Researcher: The target is a J domain-containing protein from Myxococcota.

Target sequence: MSYREARELARLRHELRQRLLSSHGDGAQAVLARFRQAAEVHSSTSPELRGEYERWKLRFELLMNAPRPN

Starting minibinder: STYLQVGLVEEYYESVEELAKIDPGKKPLIKKLKALLKKAERKAEQGKDVTPELKKAGKITEKVAKKFKGSKDRKVRKLLVLMDDALEAEKKL

Co-folded model of the target and the binder:
Amino acid sequence: MSYREARELARLRHELRQRLLSSHGDGAQAVLARFRQAAEVHSSTSPELRGEYERWKLRFELLMNAPRPN
Amino acid sequence: STYLQVGLVEEYYESVEELAKIDPGKKPLIKKLKALLKKAERKAEQGKDVTPELKKAGKITEKVAKKFKGSKDRKVRKLLVLMDDALEAEKKL
Repeated sequence: MSYREARELARLRHELRQRLLSSHGDGAQAVLARFRQAAEVHSSTSPELRGEYERWKLRFELLMNAPRPN
Repeated sequence: STYLQVGLVEEYYESVEELAKIDPGKKPLIKKLKALLKKAERKAEQGKDVTPELKKAGKITEKVAKKFKGSKDRKVRKLLVLMDDALEAEKKL
């Protein structure tokens, strides 16, 4: 994983955290979808990212009643 | 994996950083967690084991979580869930 790609993941994590802490989940689906795509792109070199995506998805489902990503 | 470990240290740091906005007395712990995160990032780039940094960050995070468990603040409750999830993920490594 390149430095640029690692920075993008950090930005996505920051955004997911901010959306989770808000009183509504607007835009969380788009950020979750981008995180899932990154996890798929890096699945062979960083398989743990899929598990991280599932944790983020579960956090939104339990804490915000956020829509499930499709 | 080293990437997952660094990611957990980052979750610890950012969660405690958000709590410090509510309770400024936690700022020294933020500095310690940030130092652990930077050290873990450097060691990961060098191919080194980051387990010591992860364990230290997790212990700090656990202590902070215990001090806030009685809070009824919505943001604090969400942050406690994030911190607990990260601590559980650490146990599986």

Modeller: Every structure and outcome here is a model's prediction, plausible but untested by experiment.

Researcher: What happens with the binder mutations Leu4 to Lys, Leu8 to Asp and Lys78 to Gln?

Modeller: The variant ranks lower, and the model cannot place it reliably. Originally, Leu4 rests against target Glu48, Leu8 grazes target Arg55, and Lys78 lies against target Leu21 while hydrogen bonding to the backbone of target Leu20. Any of the mutations could be responsible. The starting design remains the parent sequence.

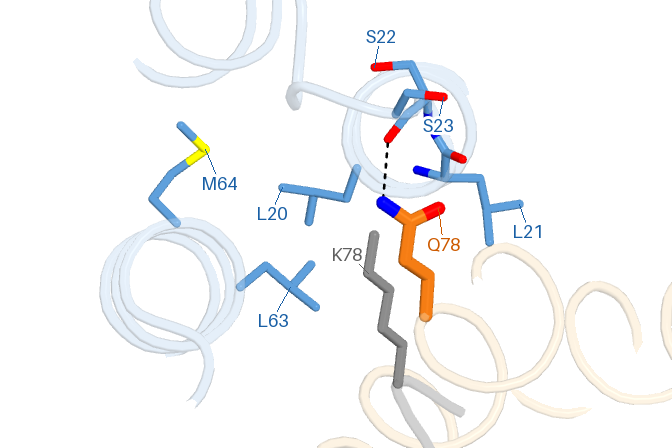
Lys78 to Gln near target Leu20 and Leu21, with the old side chain gray, the new one orange and target residues blue. Dashes in these pictures mark polar contacts in a single prediction; the text follows the consensus of the predictions, so the two can differ.

Researcher: And Glu11 to Asp, Ser15 to Leu and Arg74 to Asn?

Modeller: These are predicted to improve binding, and all enter the parent sequence. In helix 1, Glu11 pairs with target Arg55 and Arg59 but sits near the like-charged target Glu52. The binder now shifts: Asp11 forms salt bridges with target Arg13 and Arg17, and binder Tyr3 reaches target Glu52. Leu15 and Asn74 make no lasting target contact. Relieved repulsion may help, though no mutation can be credited alone.

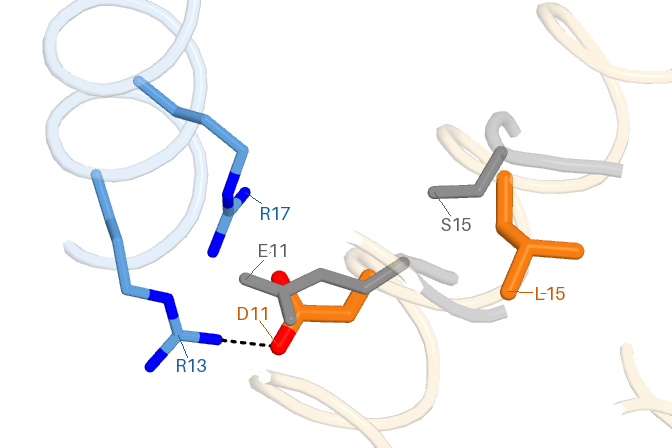
Glu11 to Asp and Ser15 to Leu with target Arg13 and Arg17, the old binder overlaid on the new pose.

Researcher: What about Asp11 to Val?

Modeller: That is a predicted loss, so Asp stays. Valine only brushes target Arg17 and has no charge to pair with it or target Arg13, which probably explains the drop.

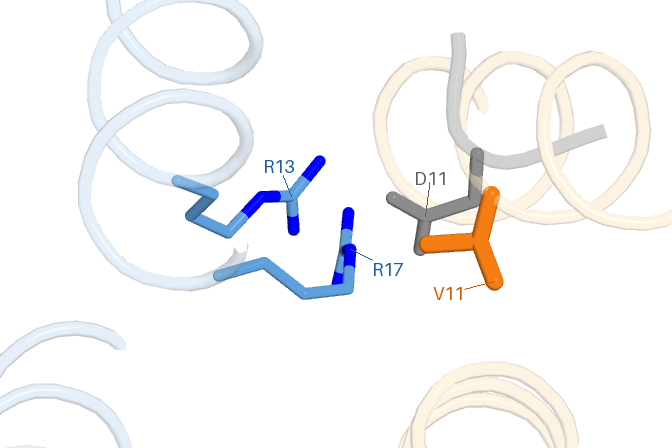
Asp11 to Val beside target Arg13 and Arg17.

Researcher: Gly7 to Ala, also in helix 1?

Modeller: This variant is more likely to bind, by the model, and becomes the parent sequence. The glycine's backbone hydrogen bond to target Arg13 gives way to light contact with target Ala10 and Arg13, while binder Tyr3 gains contact with target Phe35. Alanine favors a helix more than glycine does, so it may steady this stretch with little added bulk.

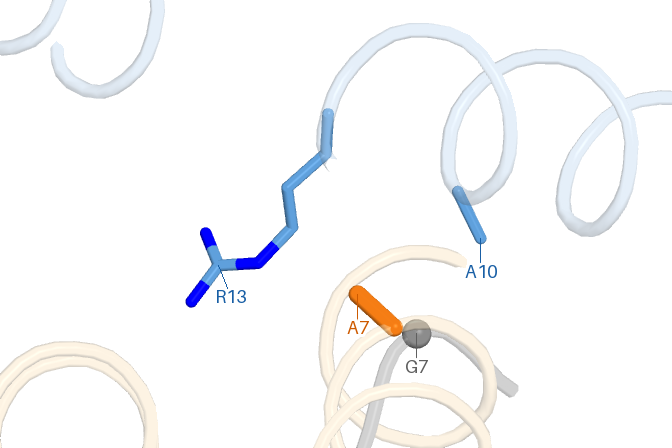
Gly7 to Ala beside target Ala10 and Arg13.

Researcher: How do Val6 to Ile, Glu10 to Arg and Glu45 to Met fare together?

Modeller: They rank far lower, with no dependable placement, and are dropped. In the parent sequence, Val6 nestles against target Tyr3, Ala6 and Arg7, Glu10 pairs with that arginine, and Glu45 in helix 2 touches the same tyrosine. Reversing the charge at position 10 could repel target Arg7, but its effect is not isolated.

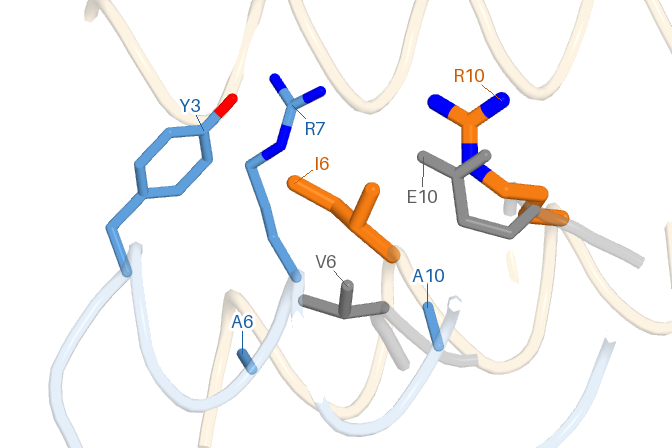
Val6 to Ile and Glu10 to Arg with target Tyr3, Ala6, Arg7 and Ala10.

Researcher: What does Asp85 to Ser do in helix 4?

Modeller: It brings a large predicted loss, and Asp is kept. Asp85 forms salt bridges with target Arg17, Arg55 and Arg59, and its backbone hydrogen bonds to target Arg13. Serine merely skims target Arg17 and Arg59. This positive cluster appears to need a negative partner.

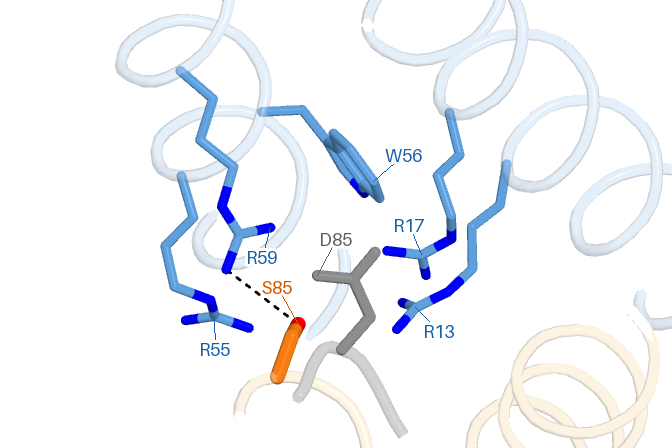
Asp85 to Ser among target Arg13, Arg17, Arg55 and Arg59.

Researcher: And the binder's Tyr3 to Phe?

Modeller: The model expects it to impair binding, so Tyr stays. Both rings sit against target Leu9, Phe35, Leu49 and Glu52, but only tyrosine has a hydroxyl to hydrogen bond with that glutamate. The bond seems to add something beyond the ring's packing.

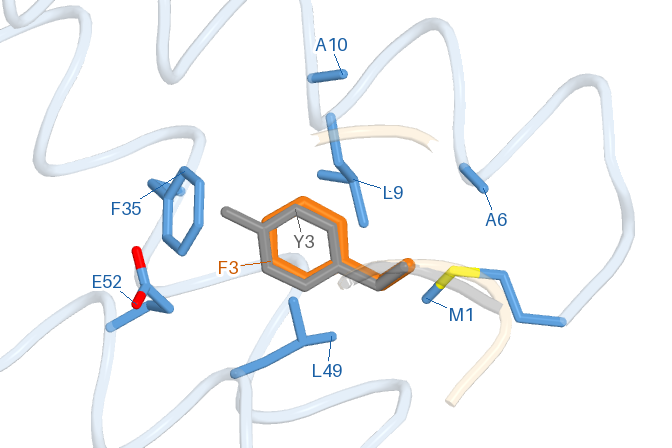
Binder Tyr3 to Phe among target Leu9, Phe35, Leu49 and Glu52.

Researcher: Asp11 to Ser, Asp85 to Pro and Ala86 to Met?

Modeller: This variant is much less likely to bind, by the model, which finds no convincing complex, so it is discarded. Both aspartates lose the charge that pairs them with target arginines, and proline may distort helix 4. Methionine adds bulk where Ala86 just reaches target Arg13. Their separate effects are unknown.

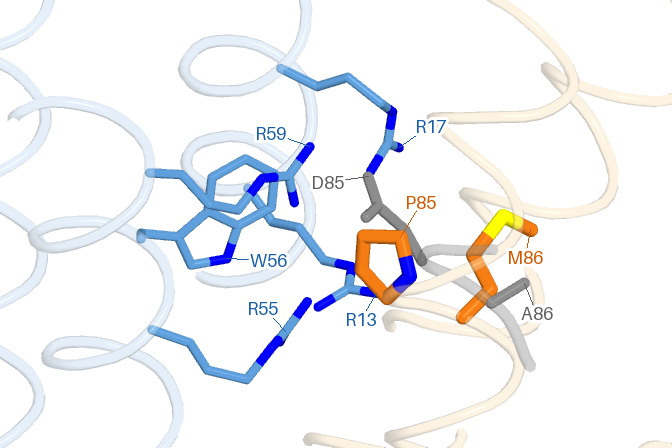
Asp85 to Pro and Ala86 to Met near target Arg13, Arg17, Arg55 and Arg59, the variant overlaid on the earlier pose.

Researcher: What about Leu4 to Val?

Modeller: It ranks higher and joins the parent sequence. Either residue rests on target Glu48, so the local contact doesn't explain the gain. Farther away, binder Arg77 now engages target Leu21 and binder Val81 meets target Arg17. Perhaps the smaller side chain lets helix 4 settle differently.

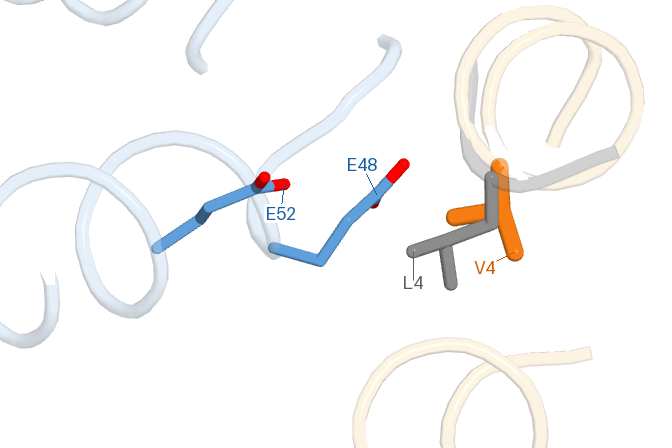
Leu4 to Val beside target Glu48 and Glu52.

Researcher: Binder Tyr3 to Leu?

Modeller: Predicted binding is strongly impaired, with no trustworthy arrangement, and Tyr remains. The tyrosine lies among target Met1, Leu9, Phe35 and Leu49 and bonds to target Glu52. Leucine is hydrophobic but lacks both ring and hydroxyl, suggesting that shape matters here too.

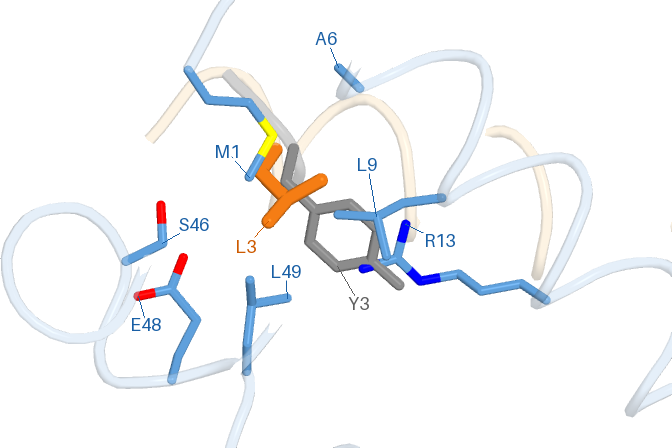
Binder Tyr3 to Leu near target Met1, Leu9 and Leu49.

Researcher: How about Thr2 to Val, Glu14 to Lys and Lys78 to Pro?

Modeller: Together they give a predicted loss and are not kept. Val2, like Thr2, only grazes the target's N-terminal end. Lys14 still touches target His14 but loses the glutamate's hydrogen bond to it and salt bridge with target Arg17. Pro78 has less contact with target Leu21 and may strain helix 4. The charge reversal and the proline are both plausible causes.

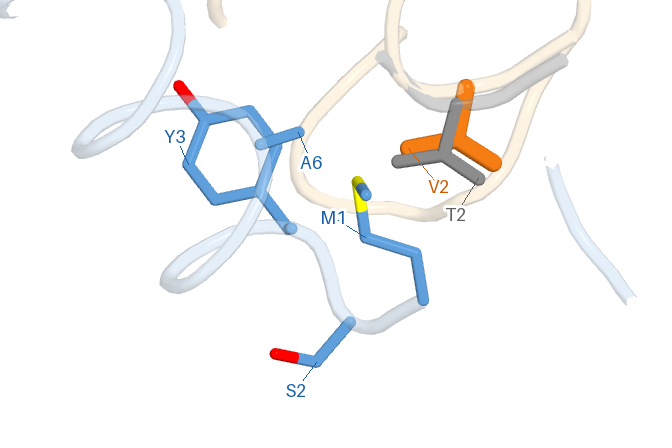
Thr2 to Val beside target Met1, Ser2, Tyr3 and Ala6.

Researcher: Ala44 to Ser, in helix 2?

Modeller: It ranks about level with the parent sequence, which is retained. Alanine only brushes target Tyr3 and serine makes no persistent contact, so little seems to be at stake.

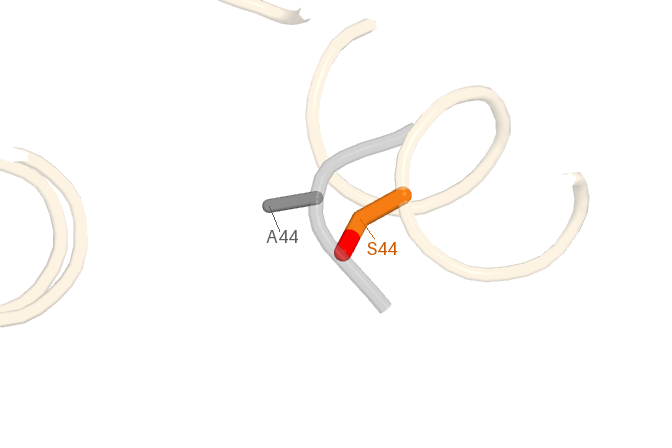
Ala44 to Ser, with the old binder overlaid on the new pose and no target residue close enough to draw.

Researcher: And Glu17 to His, Val81 to Ile and Asp85 to Ser?

Modeller: That combination ranks far lower and is set aside. Neither residue at binder position 17 holds a target contact. Ile81 keeps target Leu21 but loses target Arg17, and Ser85 loses its hold on the arginine cluster. The serine's earlier result makes it a suspect, though the others may contribute.

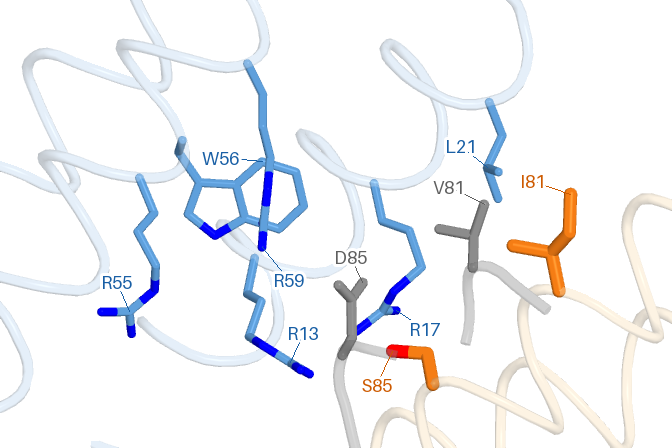
Asp85 to Ser and Val81 to Ile with target Arg17, Leu21, Arg55 and Arg59.

Researcher: What about Asp85 to Ser alone, now that the parent sequence has Val4?

Modeller: Again the predicted loss is large, and this time the model settles on no clear placement. Removing the charge facing target Arg17, Arg55 and Arg59 appears costly in either background, so Asp85 stays.

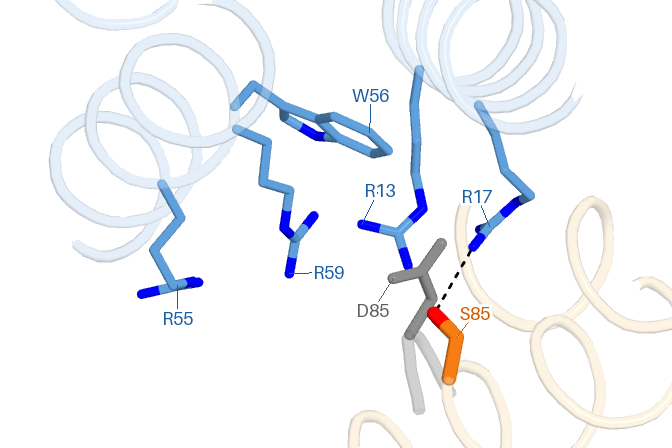
Asp85 to Ser with target Arg13, Arg17, Arg55, Trp56 and Arg59.

Researcher: And Val81 to Ile alone?

Modeller: By the model, it is far less likely to bind, and Val stays. Valine touches target Arg17 and Leu21, but isoleucine keeps only the leucine. Binder Arg77 also lets go of target Leu21, and binder Tyr3 loses target Phe35. Even one extra carbon may unseat a close fit.

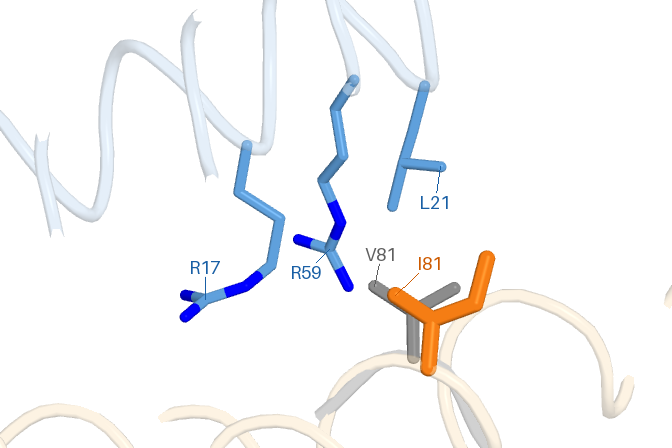
Val81 to Ile beside target Arg17, Leu21 and Arg59.

Researcher: Binder Tyr3 to Gln?

Modeller: It ranks much lower, without a credible docked structure, so Tyr is kept. Glutamine could in principle hydrogen bond to target Glu52, but offers no ring to target Leu9, Phe35 and Leu49. Alongside Phe and Leu, this suggests that the ring matters most and the hydroxyl adds to it.

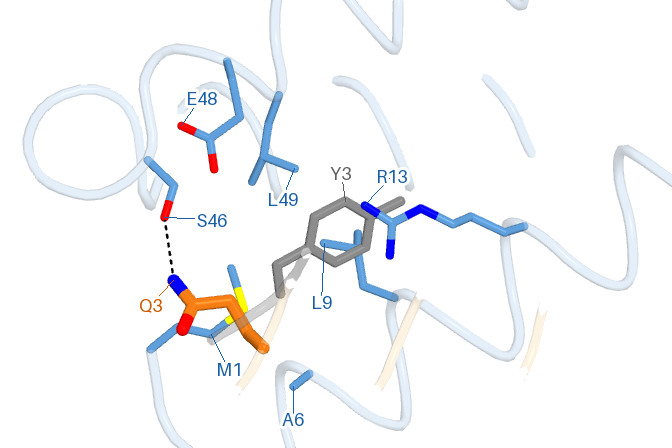
Binder Tyr3 to Gln near target Met1, Leu9 and Leu49.

Researcher: What do Ala44 to Leu, Arg77 to Met and Ala89 to Tyr do?

Modeller: They are predicted to impair binding severely and are not adopted. Leu44 presses on target Tyr3, and Tyr89 lies against target Arg13 and hydrogen bonds to target Glu52, where the alanines had only glancing contacts. However, Met77 loses the arginine's packing and backbone hydrogen bond with target Leu21, and binder Asp85 loses target Arg55. The new bulk may displace more useful contacts, but no single cause is isolated.

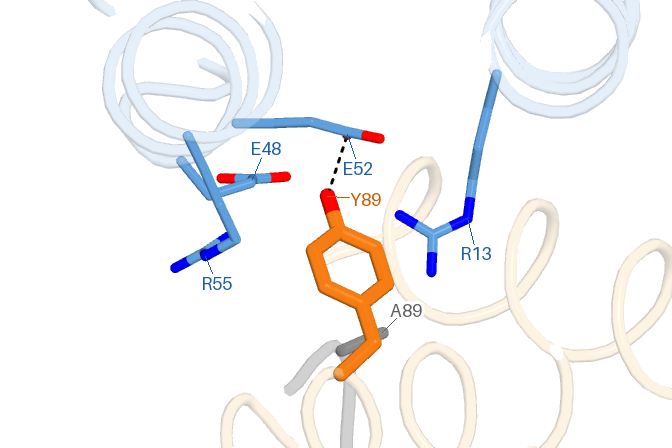
Ala89 to Tyr among target Arg13, Glu48, Glu52 and Arg55.

Researcher: Leu79 to Ile, in helix 4?

Modeller: Predicted binding is essentially unchanged, and Leu stays. Neither side chain keeps contact with the target, which fits a neutral swap.

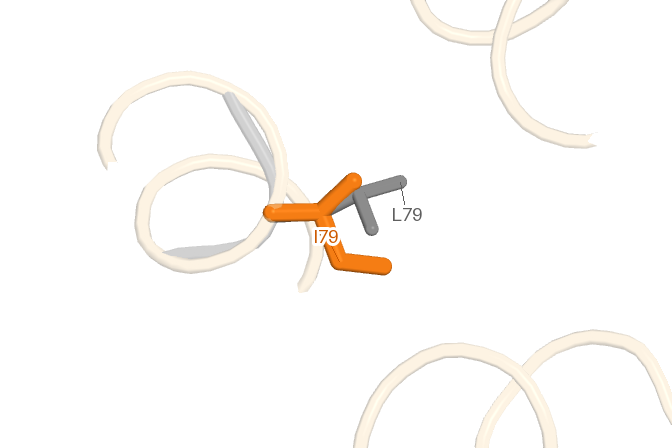
Leu79 to Ile, with no target residue close enough to draw.

Researcher: Which design comes out best?

Modeller: The one carrying Leu4 to Val, Gly7 to Ala, Glu11 to Asp, Ser15 to Leu and Arg74 to Asn. It ranks far above the start, with a confidently predicted interface.

Final sequence: STYVQVALVEDYYELVEELAKIDPGKKPLIKKLKALLKKAERKAEQGKDVTPELKKAGKITEKVAKKFKGSKDNKVRKLLVLMDDALEAEKKL

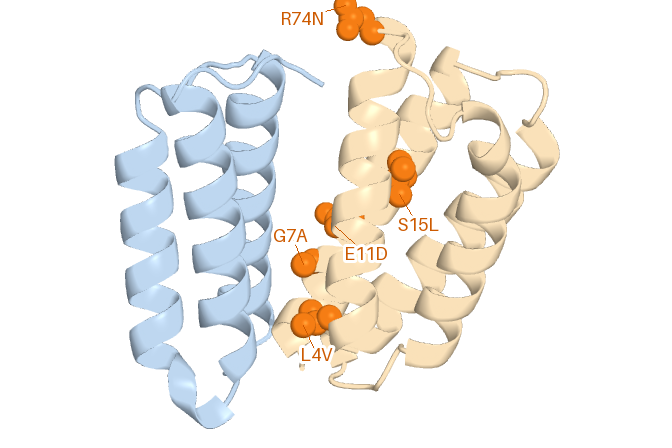
The final complex, with the target pale blue, the binder pale orange and side chains that differ from the start as orange spheres.

Researcher: So what does this target want from a binder?

Modeller: The predictions favor an aromatic anchor and acidic partners for its arginines, carried on helices 1 and 4. Binder Tyr3 supplies a ring for target Leu9, Phe35 and Leu49 and a hydroxyl for target Glu52. Binder Asp85 faces target Arg17, Arg55 and Arg59, and Asp11 faces target Arg13 and Arg17. Binder Glu10 and Glu14 add salt bridges and Arg77 holds target Leu21, though these were mutated only in combinations.

Compact side chains are favored nearby: Val at binder positions 4 and 81, and Ala rather than Gly at 7. Conservative swaps at 44 and 79 matter little. The predictions argue against neutralizing either aspartate, replacing Tyr3 or enlarging Val81, and more tentatively against charge reversals facing the arginines or prolines in helix 4.